# Notebook: a nanobody against a bacterial WYL domain-containing protein

One arginine gave this site its character: it sat in a target loop close to both a positive and a negative side chain of the starting binder. The target was a WYL domain-containing protein from bacteria, and the binder was a nanobody. Everything reported here about structure and binding was computed, a model's presumably reasonable guess and not a measurement.

Target sequence: MDRDIRRAIANKRLIELLYESKRRVAEPHDYGIQKGAAKLLVYQVGGESSSRIPGWKHLDVAKIERLVVLDQAFRGSRGAAHRHHKSWDVLFARVE

Starting nanobody: EVQLVESGGGLVQAGGSLRLSCVASGISSDLYRMAWYRQPPGNERDWVATILGGSTLYADSVKGRFTVSRDNAKNTLYLQMNSLEPEDTATYYCWDVDADIWGQGTLVTVSS

In silico complex, binder last:
């Protein structure tokens, strides 16, 4: 999973994943460690969620059950990603 | 600036078909990154389809019944809805993914 997340961010590829039993289609933006846990910041553009979509979602990587890197690309950073995560202990990847 | 206007909604019997249109105005070089959402009466907005370049991802509930297409000469995104069911009753919205712009919606009512 770690390699796939890093590749998707580096290549600006959409991801499809299962999180809390819900299928999500999203743009991966930031990936790293926050307060001892791996976190993934995405902008969800399709699928289902317990909160409103489209929009920013902070995912606990440990709760991602299945992740697939899609062939489809996205434009890159939405320019506000850093404003949704103010403190990364370790930043592994950030989309440009 | 991008503006989106949906049309084509109305009353239709179960099993029937409708085609919705979403007309884009302004600069729309990214018409290929679009989505359809719907909001059933009294419920939260649901995802219908996401269009990313040359491919489309559909919600399971509409897969095989709904088809997205584009006419770039008319700056129009279409949603062809076949085999309509009462559960498809909703206000349908188009969304430009990159511009983060929504249309005002068009109401579809499917009677049994």

Numbering is sequential along each chain. The arginine was the target's Arg75. The binder's Asp98 (CDR3) formed a salt bridge with it, while the binder's Arg33 (CDR1) brought a like charge close. Around it, target strands offered Val25, Glu27, Tyr43 and Val45, and target loops offered Leu14, Pro54, Gln72, Phe74 and Arg78. The binder covered the greasy part with Leu52 and Leu57 from CDR2 and Trp95 and Val97 from CDR3.

## 1. D30Y, D100E

If D30Y and D100E were made together, the binder was predicted to bind the target about equally well. Position 30, in CDR1, had no steady target contact before or after. In CDR3, Asp100 had only grazed the target's Tyr43; Glu100 hydrogen-bonded to Tyr43 and formed a salt bridge with the target's Arg78. The longer acid probably reached further, but no net gain was predicted. The parent sequence stayed as it was.

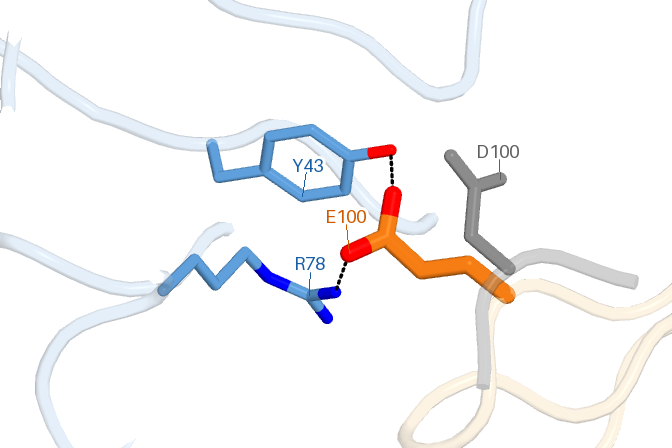
Close-up of D100E with the target's Tyr43 and Arg78; the old side chain is gray, the new one orange and the target's residues blue. In every panel, a dashed line is a polar contact in that particular model; a bond that most other predictions lack is treated as absent in the text.

## 2. W95Y, D100W

W95Y and D100W together were predicted to render the binder far less potent than the parent sequence. In CDR3, Trp95 had rested against the target's Tyr43, Val45 and Pro54, with Asp100 at the edge of Tyr43. The model gave no reliable placement for either new side chain. The smaller ring of Tyr95 may have filled this greasy patch less well, though the two changes were not separated. The parent sequence was kept.

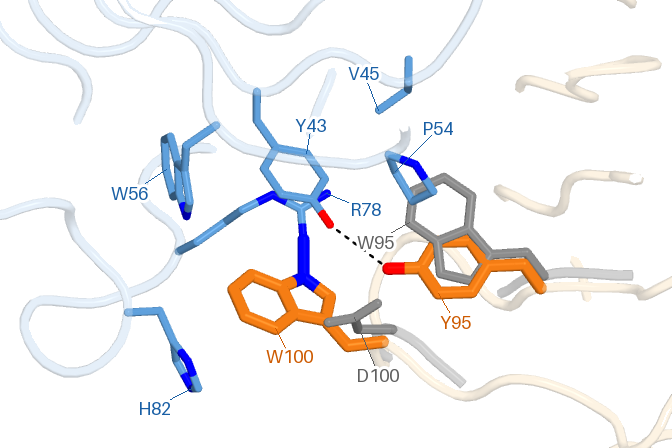
Close-up of W95Y and D100W, with the target's Tyr43, Val45, Pro54, Trp56, Arg78 and His82.

## 3. Y32D, V97Y

Within the binder, Y32D and V97Y together increased its predicted affinity for the target by a large margin. Position 32, in CDR1, made no steady contact either way. In CDR3, Val97 had touched the target's Val45 and used its backbone to bond with the target's Arg78. Tyr97 covered Leu14, Glu27 and Val45 and hydrogen-bonded to Glu27. A side chain both aromatic and polar plausibly suited this mixed pocket. Arg33 also moved from Arg75 to a hydrogen bond with Gln72. Both changes were carried into the new parent sequence.

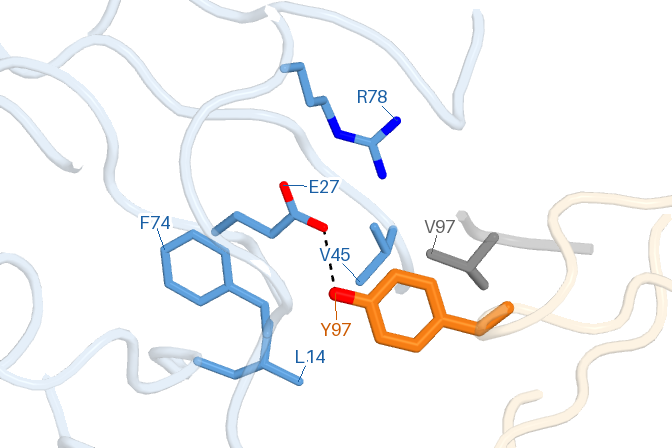
Close-up of V97Y, with the target's Leu14, Glu27, Val45, Phe74 and Arg78.

## 4. L52F, Y97F

Predicted affinity after L52F and Y97F stood far below that of the parent sequence. In CDR2, Leu52 had covered the target's Leu14 and Gln72; Phe52 turned to Val25 and Leu70. Phe97 kept Val45 but lost Leu14 and Glu27, and its backbone bonded to Arg78. Phenylalanine has no hydroxyl, so the lost hydrogen bond to Glu27 likely contributed, alongside whatever L52F cost. The parent sequence stood.

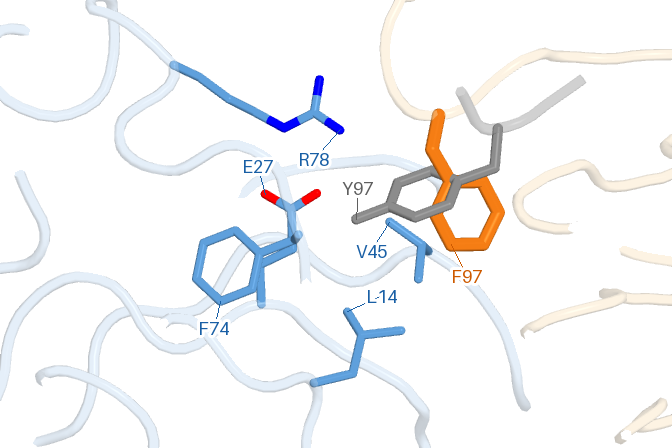
Close-up of Y97F, with the target's Leu14, Glu27, Val45, Phe74 and Arg78.

## 5. G53M, D100Y

I'd call G53M and D100Y together a clear loser for binding the target, as predicted. Gly53, in CDR2, had lain at the margin of the target's Gln72, and Asp100, in CDR3, at the margin of Arg78. No dependable contacts emerged for Met53 or Tyr100. Both replacements were much bulkier, which may have crowded the interface, but the contacts could not show it. The parent sequence was unchanged.

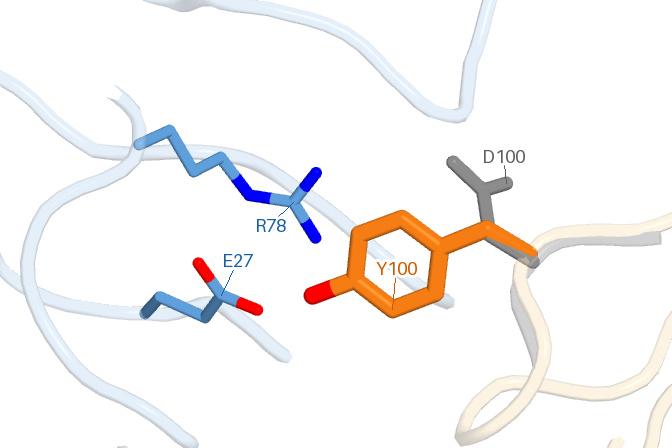
Close-up of D100Y, the variant laid onto the earlier design's pose, with the target's Glu27 and Arg78.

## 6. L52I, A59R

If L52I and A59R were made, the binder was predicted to bind the target worse. Ile52 kept Leu52's contacts with the target's Leu14 and Gln72 and added Val25. Arg59, also in CDR2, lay against the target's Glu48, which Ala59 had only skimmed. Elsewhere, the binder's Tyr37 lost its hydrogen bond to the backbone of Val45. That loss may explain part of the drop, since the direct contacts looked no poorer. The parent sequence was retained.

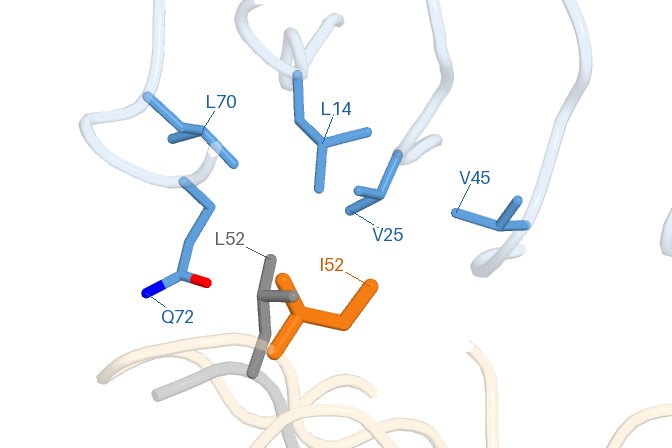
Close-up of L52I, with the target's Leu14, Val25, Val45, Leu70 and Gln72.

## 7. R33Q, L57W

R33Q and L57W were predicted to render the binder far less potent than the parent sequence. Arg33 had hydrogen-bonded to the target's Gln72 and to the backbone of Ala73, and Leu57, in CDR2, had lain against the target's Arg23. The new contacts could not be read with any assurance. Glutamine is shorter than arginine and tryptophan much larger than leucine, so either fit may have suffered. Neither change was carried forward.

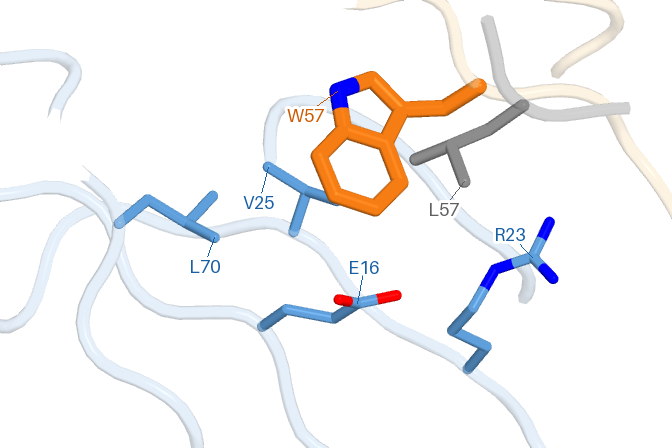
Close-up of L57W, with the target's Glu16, Arg23, Val25 and Leu70.

## 8. A59S, Y97G

Within the binder, A59S and Y97G together sharply decreased its predicted affinity for the target. Ser59 only brushed the target's Glu48, much as Ala59 had. Gly97 gave up all of Tyr97's contacts with Leu14, Glu27 and Val45, leaving a backbone hydrogen bond to Arg78. Having no side chain to fill the pocket probably hurt, although the pair was tested only together. The parent sequence remained.

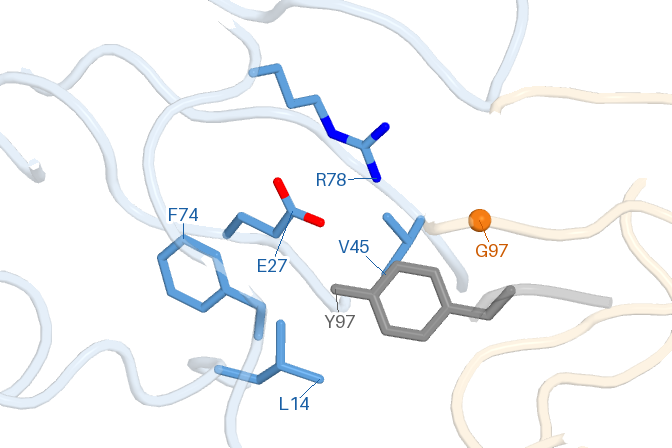
Close-up of Y97G, with the target's Leu14, Glu27, Val45, Phe74 and Arg78.

## 9. R33T, L52H

Predicted affinity after R33T and L52H stood far below that of the parent sequence. The changes replaced Arg33, bonded to the target's Gln72 and the backbone of Ala73, and Leu52, resting on Leu14 and Gln72. The model left the new contacts unresolved. A polar histidine may have suited the greasy surface less well than leucine, but the share of each change stayed unknown. The parent sequence was kept.

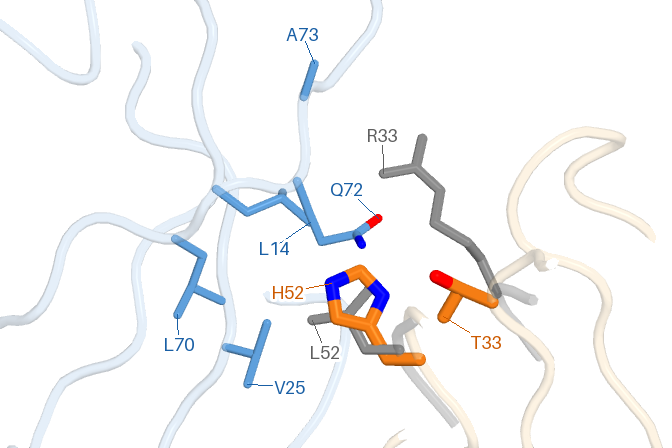
Close-up of R33T and L52H, the variant laid onto the earlier design's pose, with the target's Leu14, Val25, Leu70, Gln72 and Ala73.

## 10. Y97W, D100N

I'd call Y97W and D100N a marked loser for binding the target, again by prediction. Tyr97 had filled the space by Leu14, Glu27 and Val45; Asp100 had sat at the fringe of Arg78. The modelled contacts of Trp97 and Asn100 were too uncertain to interpret. Tryptophan's greater size may have been awkward there, and asparagine removed a negative charge near an arginine. The parent sequence was unchanged.

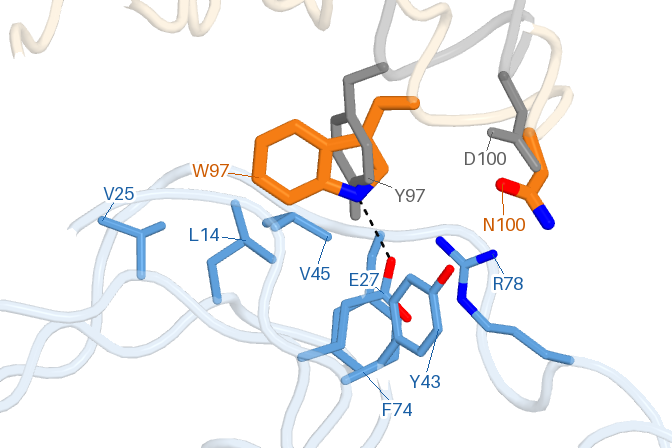
Close-up of Y97W and D100N, with the target's Leu14, Val25, Glu27, Tyr43, Val45, Phe74 and Arg78.

## 11. L52S, W95V

If L52S and W95V were made, the binder was predicted to bind the target far worse. Ser52 exchanged Leu52's cover of Leu14 and Gln72 for a hydrogen bond to the backbone of Ala73. Val95 only skimmed Pro54, where Trp95 had covered Val45 and Pro54. The whole pose shifted, returning Arg33 to the target's Arg75. Shrinking two greasy side chains at once likely weakened the hold. The parent sequence stood.

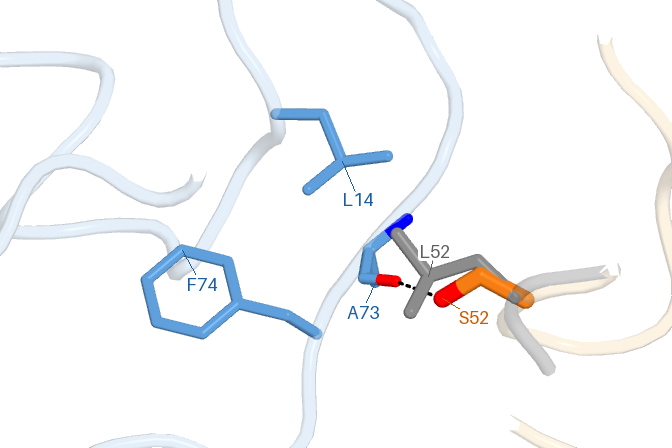
Close-up of L52S, the old binder laid onto the new pose, with the target's Leu14, Ala73 and Phe74.

## 12. R33K, L52M

R33K and L52M were predicted to render the binder far less potent than the parent sequence. Lys33 kept the hydrogen bond to the backbone of Ala73 but lost the one to Gln72. Met52 held the same neighbors as Leu52, the target's Leu14 and Gln72. The lost bond may have mattered, yet these modest differences did not fully explain so large a fall. Neither change was adopted.

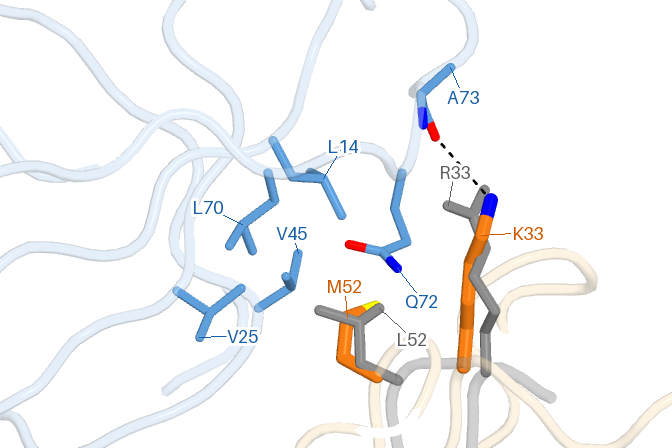
Close-up of R33K and L52M, with the target's Leu14, Val25, Val45, Leu70, Gln72 and Ala73.

## 13. L52N, D100W

Within the binder, L52N and D100W together greatly decreased its predicted affinity for the target. Leu52 had covered Leu14 and Gln72, and Asp100 had lain beside Arg78. Neither replacement could be placed reliably. Asparagine is polar where leucine was greasy, a plausible mismatch with Leu14, but D100W may equally have done the damage. The parent sequence was retained.

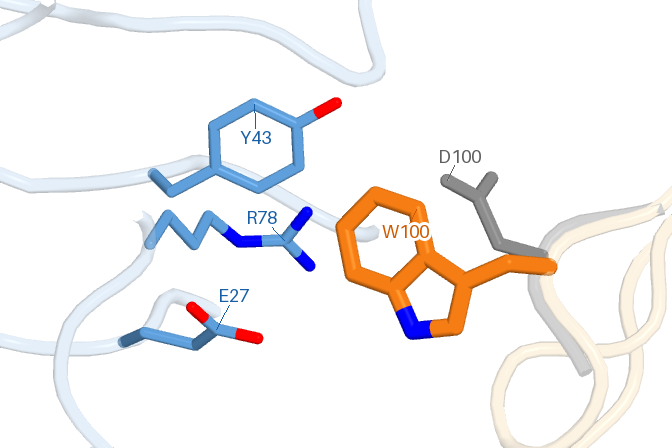
Close-up of D100W, the variant laid onto the earlier design's pose, with the target's Glu27, Tyr43 and Arg78.

## 14. S55A, Y97F

Predicted affinity after S55A and Y97F stood far below that of the parent sequence. Ser55, in CDR2, had made no steady contact; Ala55 touched the target's Gln72. Phe97 again kept Val45 and lost Leu14 and Glu27. The pose shifted, and a new salt bridge between the binder's Asp60 and the target's Arg23 did not rescue the prediction. Losing the hydroxyl's bond to Glu27 was again a likely contributor. The parent sequence stayed.

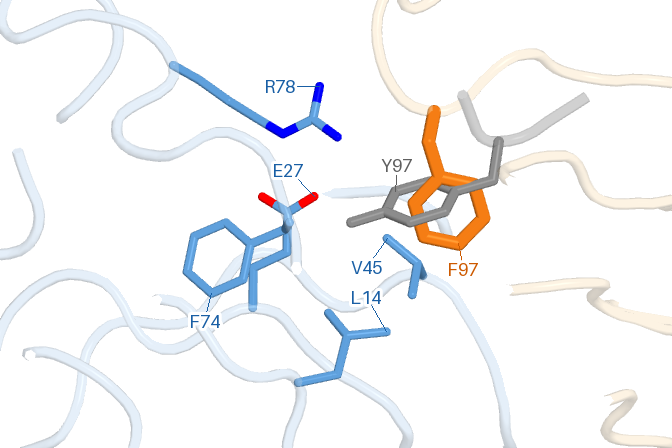
Close-up of Y97F, with the target's Leu14, Glu27, Val45, Phe74 and Arg78.

## 15. R33T, L57W

I'd call R33T and L57W a heavy loser for binding the target, on the model's prediction. The parent's Arg33 had bonded to Gln72 and the backbone of Ala73, and its Leu57 had touched Arg23. No trustworthy contacts were available for Thr33 or Trp57. The short threonine probably could not span what arginine had, while the bulk of Trp57 remained a second suspect. The parent sequence was kept.

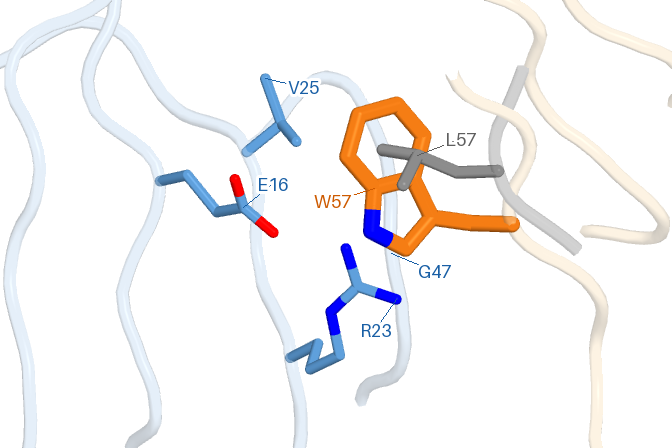
Close-up of L57W, with the target's Glu16, Arg23, Val25 and Gly47.

## 16. R33Y, Y97V

If R33Y and Y97V were made, the binder was predicted to bind the target better. Tyr33 covered the target's Leu14, Val45, Gln72 and Phe74 and hydrogen-bonded to Glu27. Val97 kept Val45 and regained the backbone bond to Arg78. The tyrosine contact with Glu27 had in effect passed from CDR3 to CDR1, which may be why losing Tyr97 was tolerated. Leu57 also returned to Val25, and Thr50 bonded to the backbone of Val45. Both changes were carried into the new parent sequence, beside Asp32.

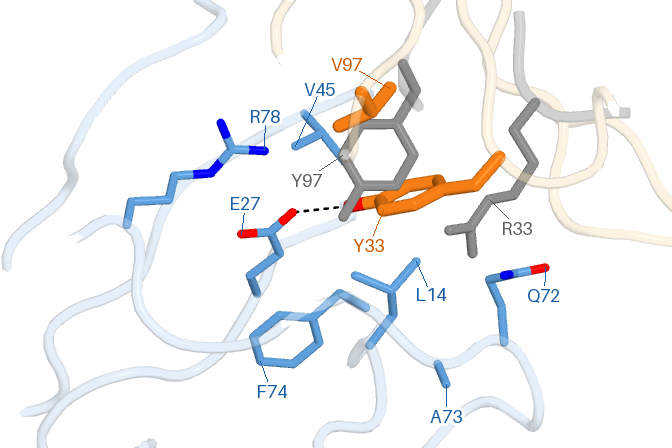
Close-up of R33Y and Y97V, with the target's Leu14, Glu27, Val45, Gln72, Ala73, Phe74 and Arg78.

## 17. D32L, T50W

D32L and T50W were predicted to render the binder far less potent than the parent sequence. Asp32 had just met the target's Gln72; Leu32 had no steady contact. In CDR2, Thr50 had hydrogen-bonded to the backbone of Val45, whereas Trp50 lay against Val25. Tyr33 lost Gln72 and Asp98 lost Phe74, despite a new Asp98 salt bridge with Arg75. The bulk of Trp50 may have disturbed these neighbors. The parent sequence was unchanged.

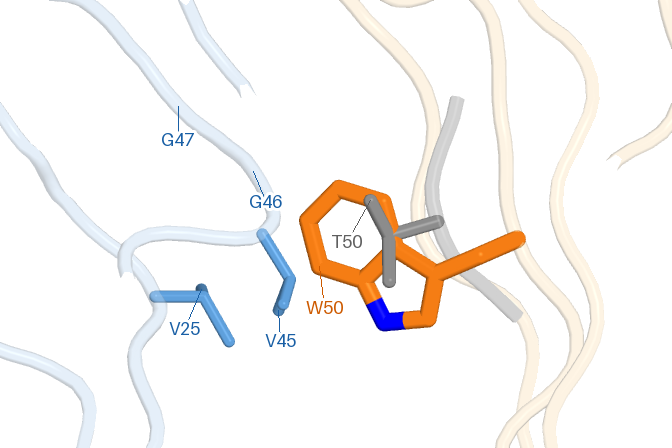
Close-up of T50W, with the target's Val25, Val45, Gly46 and Gly47.

## Best sequence and what the target wants

The overall best was the parent sequence carrying Y32D and R33Y, with Val97 as in the start. It was predicted to bind far better than the starting nanobody.

Final sequence: EVQLVESGGGLVQAGGSLRLSCVASGISSDLDYMAWYRQPPGNERDWVATILGGSTLYADSVKGRFTVSRDNAKNTLYLQMNSLEPEDTATYYCWDVDADIWGQGTLVTVSS

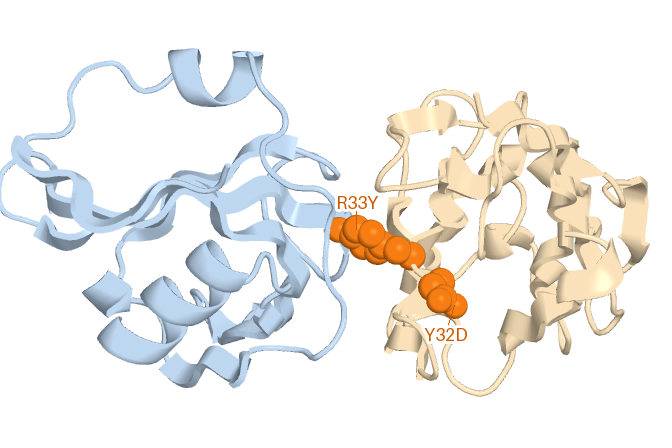
The whole final complex, with the target pale blue, the binder pale orange, and side chains that differ from the start shown as orange spheres.

The predictions favored one tyrosine reaching the target's Glu27 while covering Leu14 and Val45. It worked from binder position 97 and, better still, from 33 with valine at 97. With Arg33 in place, phenylalanine, glycine and tryptophan at 97 all accompanied large losses; so did glutamine, threonine and lysine at 33 with Tyr97 in place.

Around that tyrosine, the predictions favored keeping Leu52, Leu57 and Trp95 as greasy cover. Every replacement tried at these positions fared worse, polar or greasy, but always beside a second change. Small Gly53 and Thr50 were also best left alone, with the same caution. At 100, glutamate was tolerated alongside D30Y, while aromatic residues and asparagine came with large losses. Asp32 arrived with a gain and left with a loss, but its own contribution was never isolated.

Best avoided, then, were bulk at 50, 53 and 57, trimmed or polar side chains at 52, and a smaller side chain at 95. New contacts at the rim, such as those to Glu48 or Arg23, did not make up for a disturbed center.